Designing an antibody against ribosomal protein uL29

Our target is uL29, a protein of the large subunit of the bacterial ribosome. The site is mostly helical, formed by one stretch near the start of the chain and another near its end.

Here is the target sequence: MEFKELSKKSAADLNTHLLDLRKEQFNLRMQRGAGQQTQTHQFKRVRREIAQIKTLLVSATAVDKK

We begin with this antibody Fv, a pair of heavy and light variable domains: VH: QVQLVQSGAEVKKPGSSVKVSCKASGGAIKSLSISWVRQAPGQGLEWMGWIISRTGVINYAQKFQGRVIITADESSNTAYMELNSLKSEDTAVYYCAKTYFKFDEELLTLREGRLSIWGQGTMVTVSS VL: DIVLTQTPLSLPVSLGDQASISCRSSQSVVGSNGISAVHWYLQKPGQSPKLLIYKTSERFSGVPDRFSGSGSGTDFTLKISRVEAEDLGVYFCSQLTPNYSLTFGAGTKLELK

Folding the sequences together gives this model.
Amino acid sequence: MEFKELSKKSAADLNTHLLDLRKEQFNLRMQRGAGQQTQTHQFKRVRREIAQIKTLLVSATAVDKK
Amino acid sequence: QVQLVQSGAEVKKPGSSVKVSCKASGGAIKSLSISWVRQAPGQGLEWMGWIISRTGVINYAQKFQGRVIITADESSNTAYMELNSLKSEDTAVYYCAKTYFKFDEELLTLREGRLSIWGQGTMVTVSS
Amino acid sequence: DIVLTQTPLSLPVSLGDQASISCRSSQSVVGSNGISAVHWYLQKPGQSPKLLIYKTSERFSGVPDRFSGSGSGTDFTLKISRVEAEDLGVYFCSQLTPNYSLTFGAGTKLELK
Repeated sequence: MEFKELSKKSAADLNTHLLDLRKEQFNLRMQRGAGQQTQTHQFKRVRREIAQIKTLLVSATAVDKK
Repeated sequence: QVQLVQSGAEVKKPGSSVKVSCKASGGAIKSLSISWVRQAPGQGLEWMGWIISRTGVINYAQKFQGRVIITADESSNTAYMELNSLKSEDTAVYYCAKTYFKFDEELLTLREGRLSIWGQGTMVTVSS
Repeated sequence: DIVLTQTPLSLPVSLGDQASISCRSSQSVVGSNGISAVHWYLQKPGQSPKLLIYKTSERFSGVPDRFSGSGSGTDFTLKISRVEAEDLGVYFCSQLTPNYSLTFGAGTKLELK
């Protein structure tokens, strides 16, 4: 789950991983809402990996201008 | 303004490879996302793949997966598309184009994908 | 995946006519702002395609206001209020799919009667 591993993935694989992370994030939230103890390091890991995938998918920051 | 200038026309034999270049001017290639799109004679547009040059993230069209290699080189300010194992059906004009993506923060996904600036095209002819 | 169906495939016109080109997507793809990102390109004879309209209705830089785009959901339209000779060529619609592929319609050839 290191940034180096993520950075080697194709866009299709990053998209698949992102969907899996969103599913995991939902499950962690459901566990907390049901009164179950959630592991805080898993919540932080999931947020970190989502942010890293966003960094990899962000294209050139320049906006086309009219 | 950014311009994309492609390498010249090529005639290739079946089974060989072609590497088309797409040189950026008026901007750094590493600040661009580049798509490759081809058009066989008298046909429509067929997307082959794109690269986010800054991060090296690539997406290939499934039809070309395993035959196409897309790269971007900062030192030459040039993107490349290499197509291997050429067949007569690969005869086409190959375009590079600047691609704009927007990351949708709420949906956590890429959007848009508009091709704002196109190279002049490179004719690749595959014949015996 | 997503298929873009353009109609008509050929549109014969006289100069000064209004023209209307349809693009229908097999699936609705909208952003968090509720806006679809269907784009329109014109390829004039012997030239590279050029961006005309992006995000359904936004004219790209230098595109005359006689071009307009509209649509929502799966149905999108490009209109030309008064066709000029420089408008002749093939029009393509395009969309980024949910798996990050780019797809194109088959094209609509705008040509003189």

The structures are predicted, and every verdict on binding comes from computation on them, with nothing measured. Antibody residues carry H: or L: for the heavy or light chain and are numbered sequentially along each chain. Residues without a prefix belong to the target.

At the outset, CDR-H2 lies against Ala11, Leu14, Leu56 and Leu57. CDR-H3 reaches Arg22, Ile50, Lys54 and Leu57, with salt bridges to Lys54 and Asp64, and the light chain meets Asn15. Each round mutates the current lead, initially this design, and is compared with it.

Round one puts arginine in place of H:Ser33 and valine in place of H:Ser116. The pair is predicted to be harmless. In CDR-H1, the serine only grazes Ser59, whereas the long, positive arginine makes a salt bridge with Asp64 and a hydrogen bond to the Val58 backbone. Valine, however, lacks the hydroxyl that H:Ser116 offers Asp64. Gain and loss may cancel, and the lead stays.

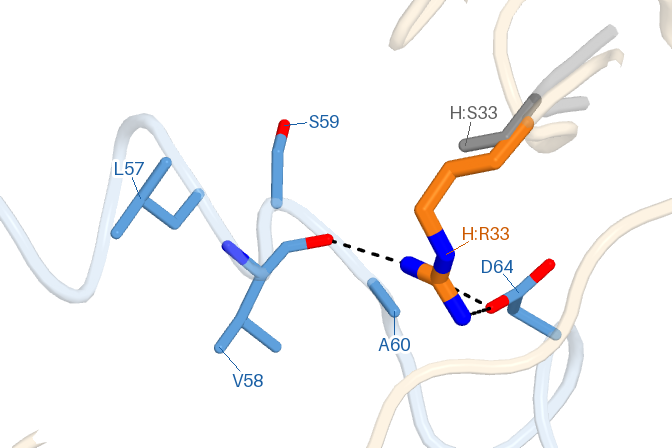
Arginine in place of H:Ser33 near Val58, Ser59 and Asp64, with the old side chain gray, the new one orange and target residues blue. Throughout, dashed lines are the polar contacts of just the one model drawn; the description keeps to bonds found in a majority of the models.

Round two tries asparagine in place of H:Ser31 and valine in place of H:Thr99. Predicted binding is about the same, so neither is kept. Position 31 goes from brushing Ala60 to a backbone hydrogen bond with Thr61, which the valine also touches lightly. These additions at the edge of the site seem to count for little.

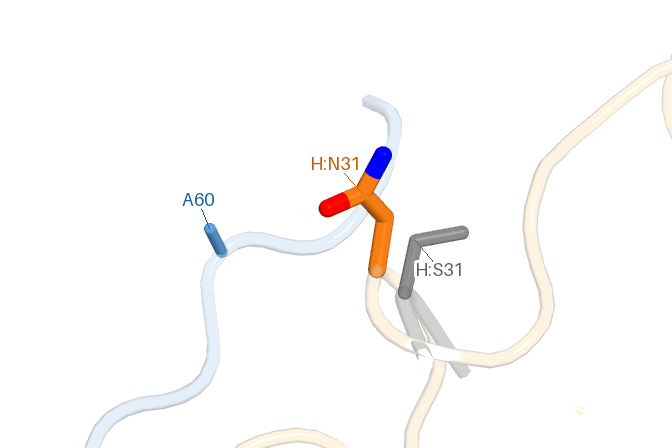
Asparagine in place of H:Ser31, with Ala60.

Next come threonine in place of H:Ile58 and glycines in place of H:Lys102 and H:Arg111. This variant is expected to be a far weaker binder, and it has no reliable placement on the target. H:Ile58 makes a backbone hydrogen bond with Ala11, while the other two have no lasting contact. The glycines may loosen CDR-H3, or threonine may unsettle CDR-H2, but we cannot separate the effects.

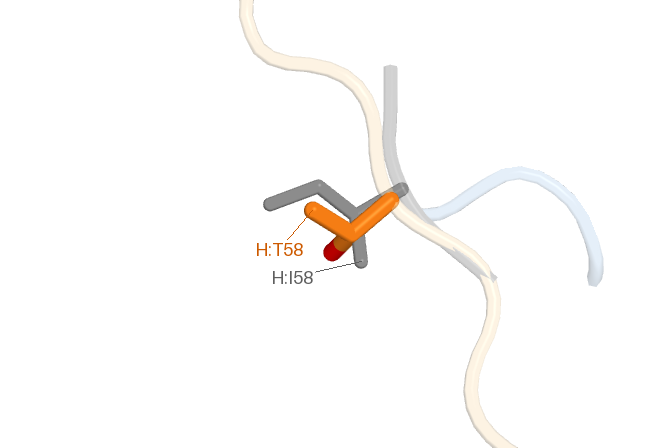
Threonine in place of H:Ile58, overlaid on the earlier pose, with no target residue close enough to draw.

In round four we have isoleucine in place of both H:Leu108 and L:Tyr100. Affinity is expected to hold steady. The antibody shifts, and position 108 trades Ile50 for Leu18 and Lys54 while keeping Arg22. In CDR-L3, isoleucine loses the tyrosine's packing and hydrogen bond with Asn15 and just skims Ala11. New heavy-chain packing on Val58 and Ala60 may compensate. The lead is unchanged.

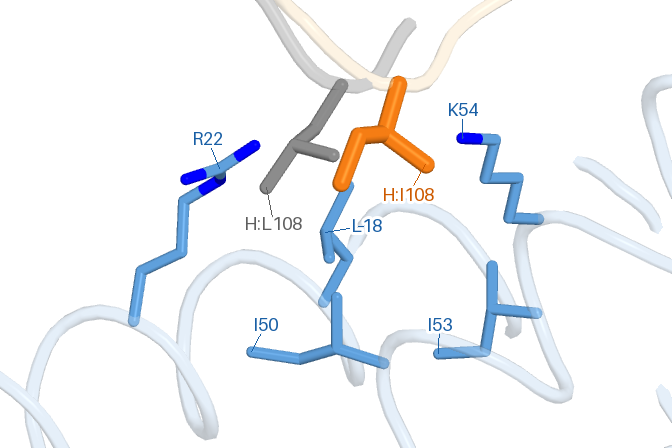
Isoleucine in place of H:Leu108, among Leu18, Arg22, Ile50 and Lys54.

Round five, phenylalanine in place of H:Leu107, is predicted to leave binding much as it is. The leucine bonds to Arg22 through its backbone, and the phenylalanine finds no steady partner. H:Phe103 picks up Val58 as H:Leu108 lets go of Ile50, apparently an even exchange, and the mutation is set aside.

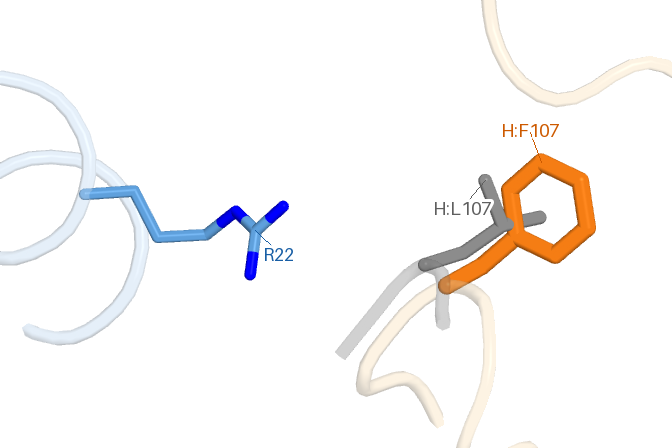
Phenylalanine in place of H:Leu107, beside Arg22.

Round six combines alanine in place of H:Ser53, aspartate in place of H:Lys102 and phenylalanine in place of H:Leu107. Together they are predicted to strengthen binding, and all three enter the current lead. Their own contacts are modest: position 53 still has none, the aspartate newly grazes Thr61, and position 107 keeps its backbone bond to Arg22.

The pose moves, though. H:Ile52 leaves Leu57 and joins H:Phe101 on Ala60, H:Phe103 gains Val58, and H:Thr55 loses its hydrogen bond to the Leu56 backbone. The benefit may lie in this reseating, although round four made similar contacts without a gain. No single mutation can take the credit.

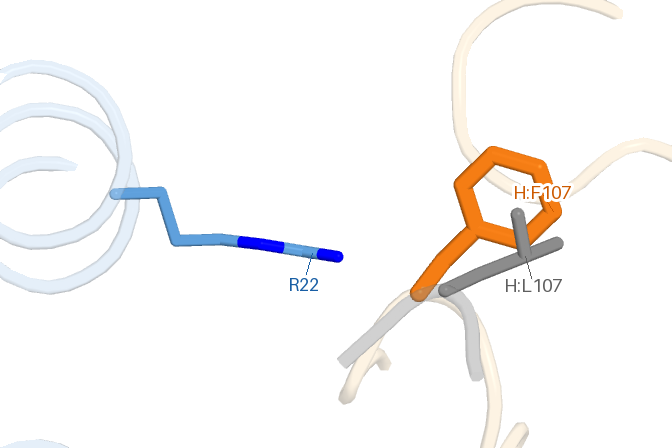
Phenylalanine in place of H:Leu107 in the three-mutation variant, with Arg22.

With valine in place of L:Ala37, round seven is predicted to be harmless. Neither residue makes steady contact with the target, so extra bulk in this part of CDR-L1 probably has nothing to act on. We keep the alanine.

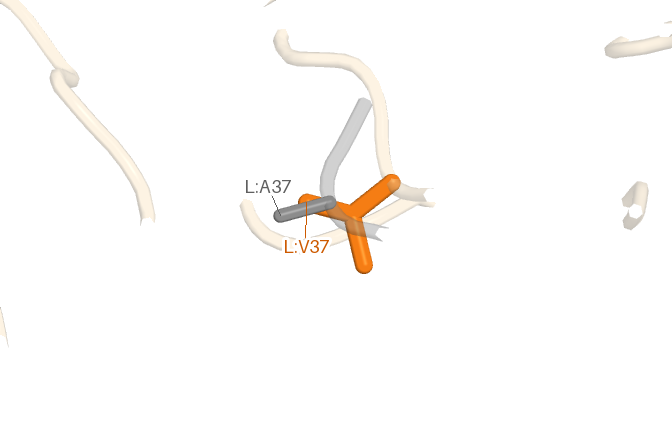
Valine in place of L:Ala37, with no target residue within drawing range.

Round eight puts leucine in place of L:Tyr100 and is expected to reduce affinity. Tyrosine rests on both Ala11 and Asn15, but leucine holds only Ala11, and H:Leu108 slips off Lys54. The broad ring seems to cover this patch better. Isoleucine was tolerated here in round four, but in an earlier design and alongside another mutation.

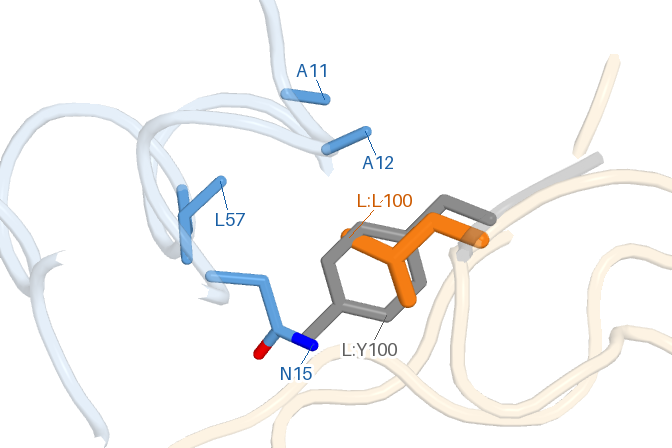
Leucine in place of L:Tyr100, near Ala11, Ala12, Asn15 and Leu57.

Round nine brings methionine in place of H:Thr55 and aspartate in place of H:Glu106. The combination is predicted to be very harmful, leaving no trustworthy pose. In the lead, the threonine sits against Leu56 and the glutamate's backbone bonds to Arg22. A long, nonpolar methionine may fit poorly beside Leu56, though the shorter acid could also disturb CDR-H3.

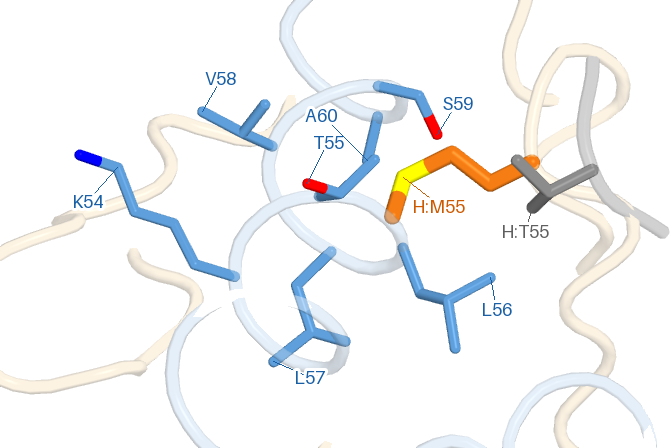
Methionine in place of H:Thr55, overlaid on the earlier pose beside the target stretch from Lys54 to Ala60.

In round ten, methionine in place of L:Tyr100 is predicted to weaken binding. It reaches both Ala11 and Asn15, as tyrosine does, yet H:Leu108 again loses Lys54. Touching the same residues is evidently not enough. Perhaps a rigid ring steadies this pose better than a flexible chain.

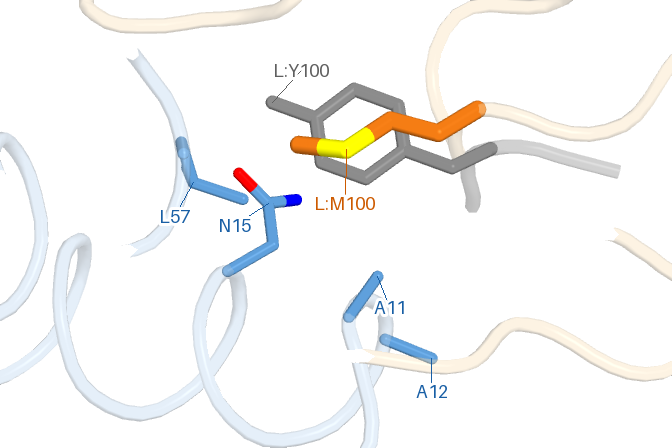
Methionine in place of L:Tyr100, with Ala11, Ala12, Asn15 and Leu57.

Round eleven has leucine in place of H:Phe101 and arginine in place of H:Glu105. We expect a much weaker binder. Position 101 gives up Ala60 for a faint touch on Thr61. Arginine, sharing the positive charge of Lys54, cannot preserve the glutamate's salt bridge and merely brushes Val58. H:Ile52 also retreats from Ser59 and Ala60 to Leu57. The charge reversal and the missing ring are both plausible causes.

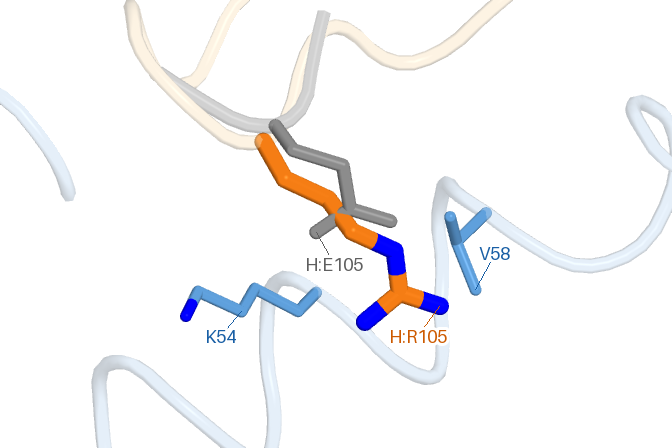
Arginine in place of H:Glu105, with Lys54 and Val58.

For round twelve, take glycine in place of H:Asn59, valine in place of H:Phe101 and isoleucine in place of H:Leu108. These are expected to reduce affinity sharply, and the complex cannot be modelled with confidence. The original side chains cover Ala11, Ala60, and Leu18 with Lys54, respectively. Since isoleucine at 108 was tolerated earlier, suspicion leans toward the two residues that shrink.

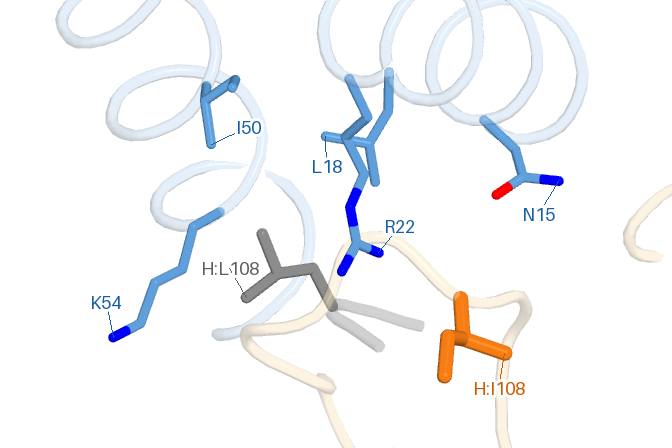
Isoleucine in place of H:Leu108, overlaid on the earlier pose near Leu18, Arg22 and Lys54.

Proline in place of L:Tyr100, in round thirteen, is predicted to weaken binding severely. No dependable pose remains. Proline removes the ring that spans Ala11 and Asn15 and also constrains the backbone, so it may distort CDR-L3 in a way the other replacements do not.

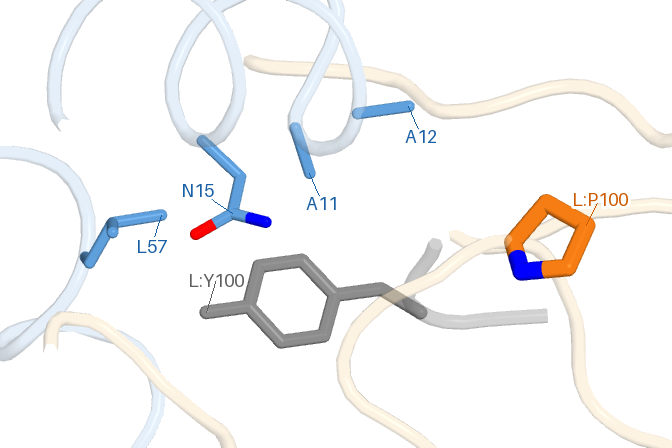
Proline in place of L:Tyr100, overlaid on the earlier pose near Ala11 and Asn15.

Round fourteen tests isoleucine in place of H:Thr55, which is predicted to be highly harmful. Threonine packs on Leu56, but with isoleucine the antibody finds no convincing position. Both side chains are branched, and isoleucine is larger and lacks the hydroxyl. Despite the neighboring leucine, this spot appears to suit something compact and polar, which also fits round nine.

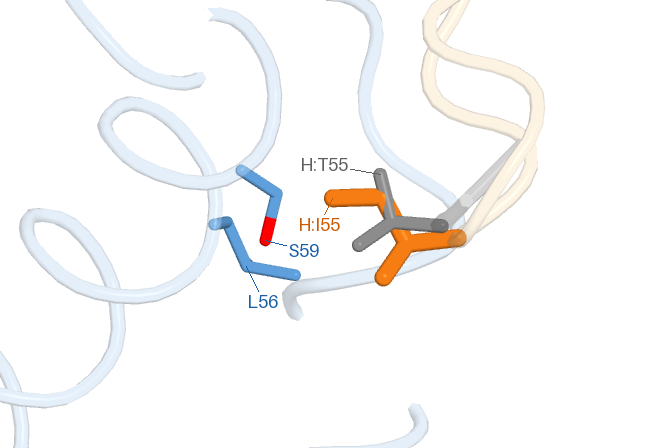
Isoleucine in place of H:Thr55, with Leu56 and Ser59.

Round fifteen introduces tyrosine in place of H:Lys98, asparagine in place of H:Phe101 and isoleucine in place of H:Leu110. The result is expected to be a far weaker binder, with its pose left uncertain. In the lead, the lysine pairs with Asp64, the phenylalanine covers Ala60 and the leucine lies on Leu57 and Ala60. Disrupting that nonpolar packing could be costly, but the blame cannot be divided.

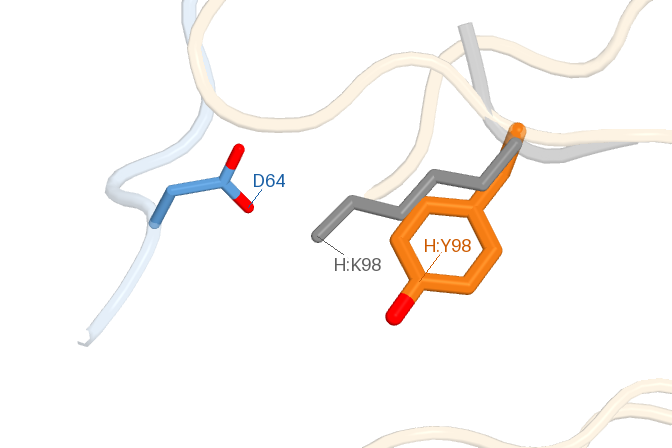
Tyrosine in place of H:Lys98, overlaid on the earlier pose near Asp64.

In round sixteen, threonine in place of H:Ser33 comes with valine in place of H:Ile58. The pair is expected to enhance affinity, and both join the current lead. Their own contacts stay the same, a light touch on Ala60 and a backbone bond with Ala11. Elsewhere, H:Asn59 gains a hydrogen bond to the Ala12 backbone and H:Phe103 reaches Thr61, while H:Lys98 loses its salt bridge with Asp64. The benefit is probably indirect, through how the loops settle.

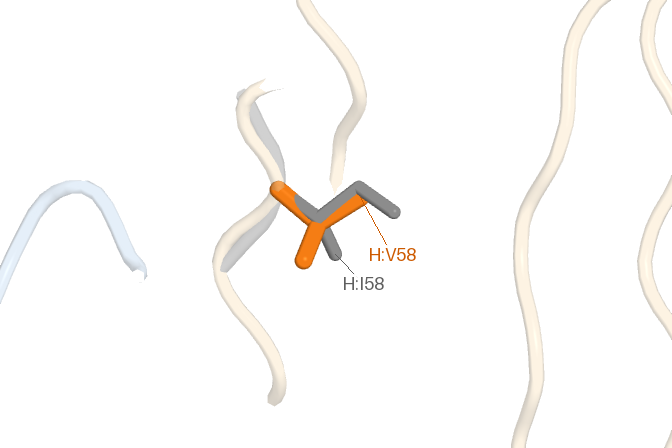
Valine in place of H:Ile58, with no target residue near enough to show.

Round seventeen returns serine in place of H:Thr33 and adds tyrosine in place of H:Phe103. Together they are predicted to be neutral, and the lead stands. Position 33 still grazes Ala60, and the ring keeps Lys54 and Val58 but loses Thr61. The Asp64 salt bridge returns, possibly offsetting contacts lost between H:Glu106 and Arg22 and between H:Leu108 and Lys54.

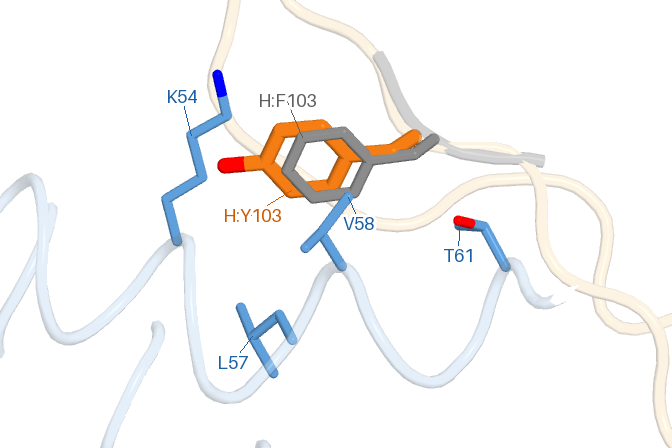
Tyrosine in place of H:Phe103, among Lys54, Leu57, Val58 and Thr61.

Round eighteen, asparagine in place of H:Thr55, is predicted to be helpful and is carried forward. Like threonine, it packs on Leu56, and it also restores the hydrogen bond to that residue's backbone, lost in round six. Its amide likely reaches a polar partner that isoleucine and methionine cannot satisfy.

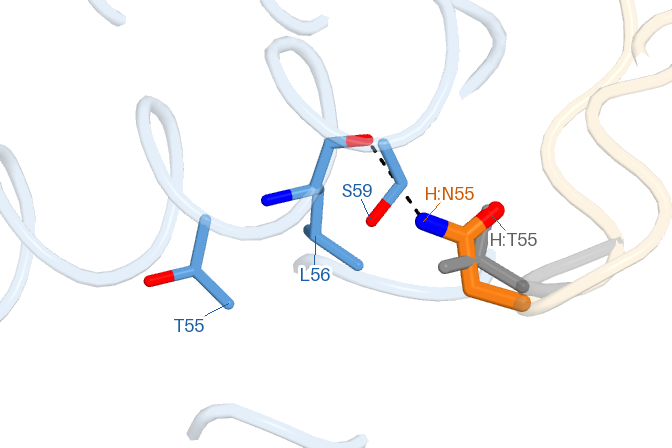
Asparagine in place of H:Thr55, with target residues Thr55, Leu56 and Ser59.

That gives us the best design overall: VH: QVQLVQSGAEVKKPGSSVKVSCKASGGAIKSLTISWVRQAPGQGLEWMGWIIARNGVVNYAQKFQGRVIITADESSNTAYMELNSLKSEDTAVYYCAKTYFDFDEEFLTLREGRLSIWGQGTMVTVSS VL: DIVLTQTPLSLPVSLGDQASISCRSSQSVVGSNGISAVHWYLQKPGQSPKLLIYKTSERFSGVPDRFSGSGSGTDFTLKISRVEAEDLGVYFCSQLTPNYSLTFGAGTKLELK

It carries H:Thr33, H:Ala53, H:Asn55, H:Val58, H:Asp102 and H:Phe107, with the light chain unchanged. It is expected to be a much stronger binder than the starting antibody, though its modelled interface is only moderately confident.

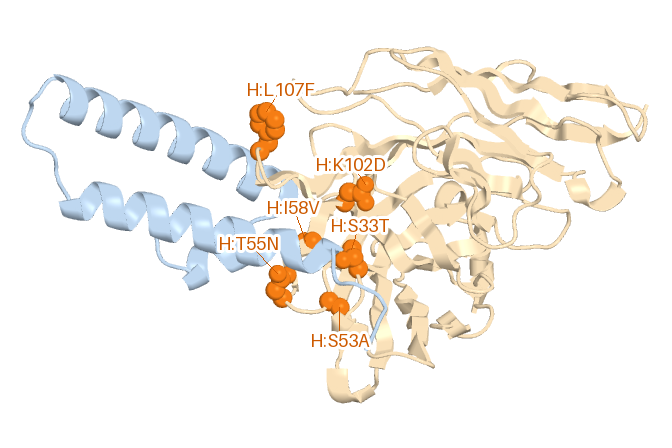
The final complex, with the target pale blue, the antibody pale orange and the side chains that differ from the start as orange spheres.

So what does this target want? Around Ala11, Leu14 and Leu56, the predictions favor packing from H:Trp50 and H:Val57, with hydrogen bonds to the target backbone from H:Asn55, H:Val58 and H:Asn59. The clearest single-position preferences are a compact, polar side chain at heavy position 55 and tyrosine at light position 100, across Ala11 and Asn15.

From Lys54 to Thr61, the favored designs present nonpolar side chains: H:Ile52, H:Leu110 and aromatic rings at heavy positions 101 and 103. H:Leu108 bridges Leu18 and Lys54, acidic H:Glu105 pairs with Lys54, and the CDR-H3 backbone meets Arg22. The salt bridge from H:Lys98 to Asp64 appears dispensable.

The predictions argue against larger nonpolar residues at heavy position 55, and against leucine, methionine and especially proline at light position 100. More tentatively, because these mutations came only in combinations, they discourage removing the ring of H:Phe101, facing Lys54 with a positive charge, and adding glycines to the binding loops.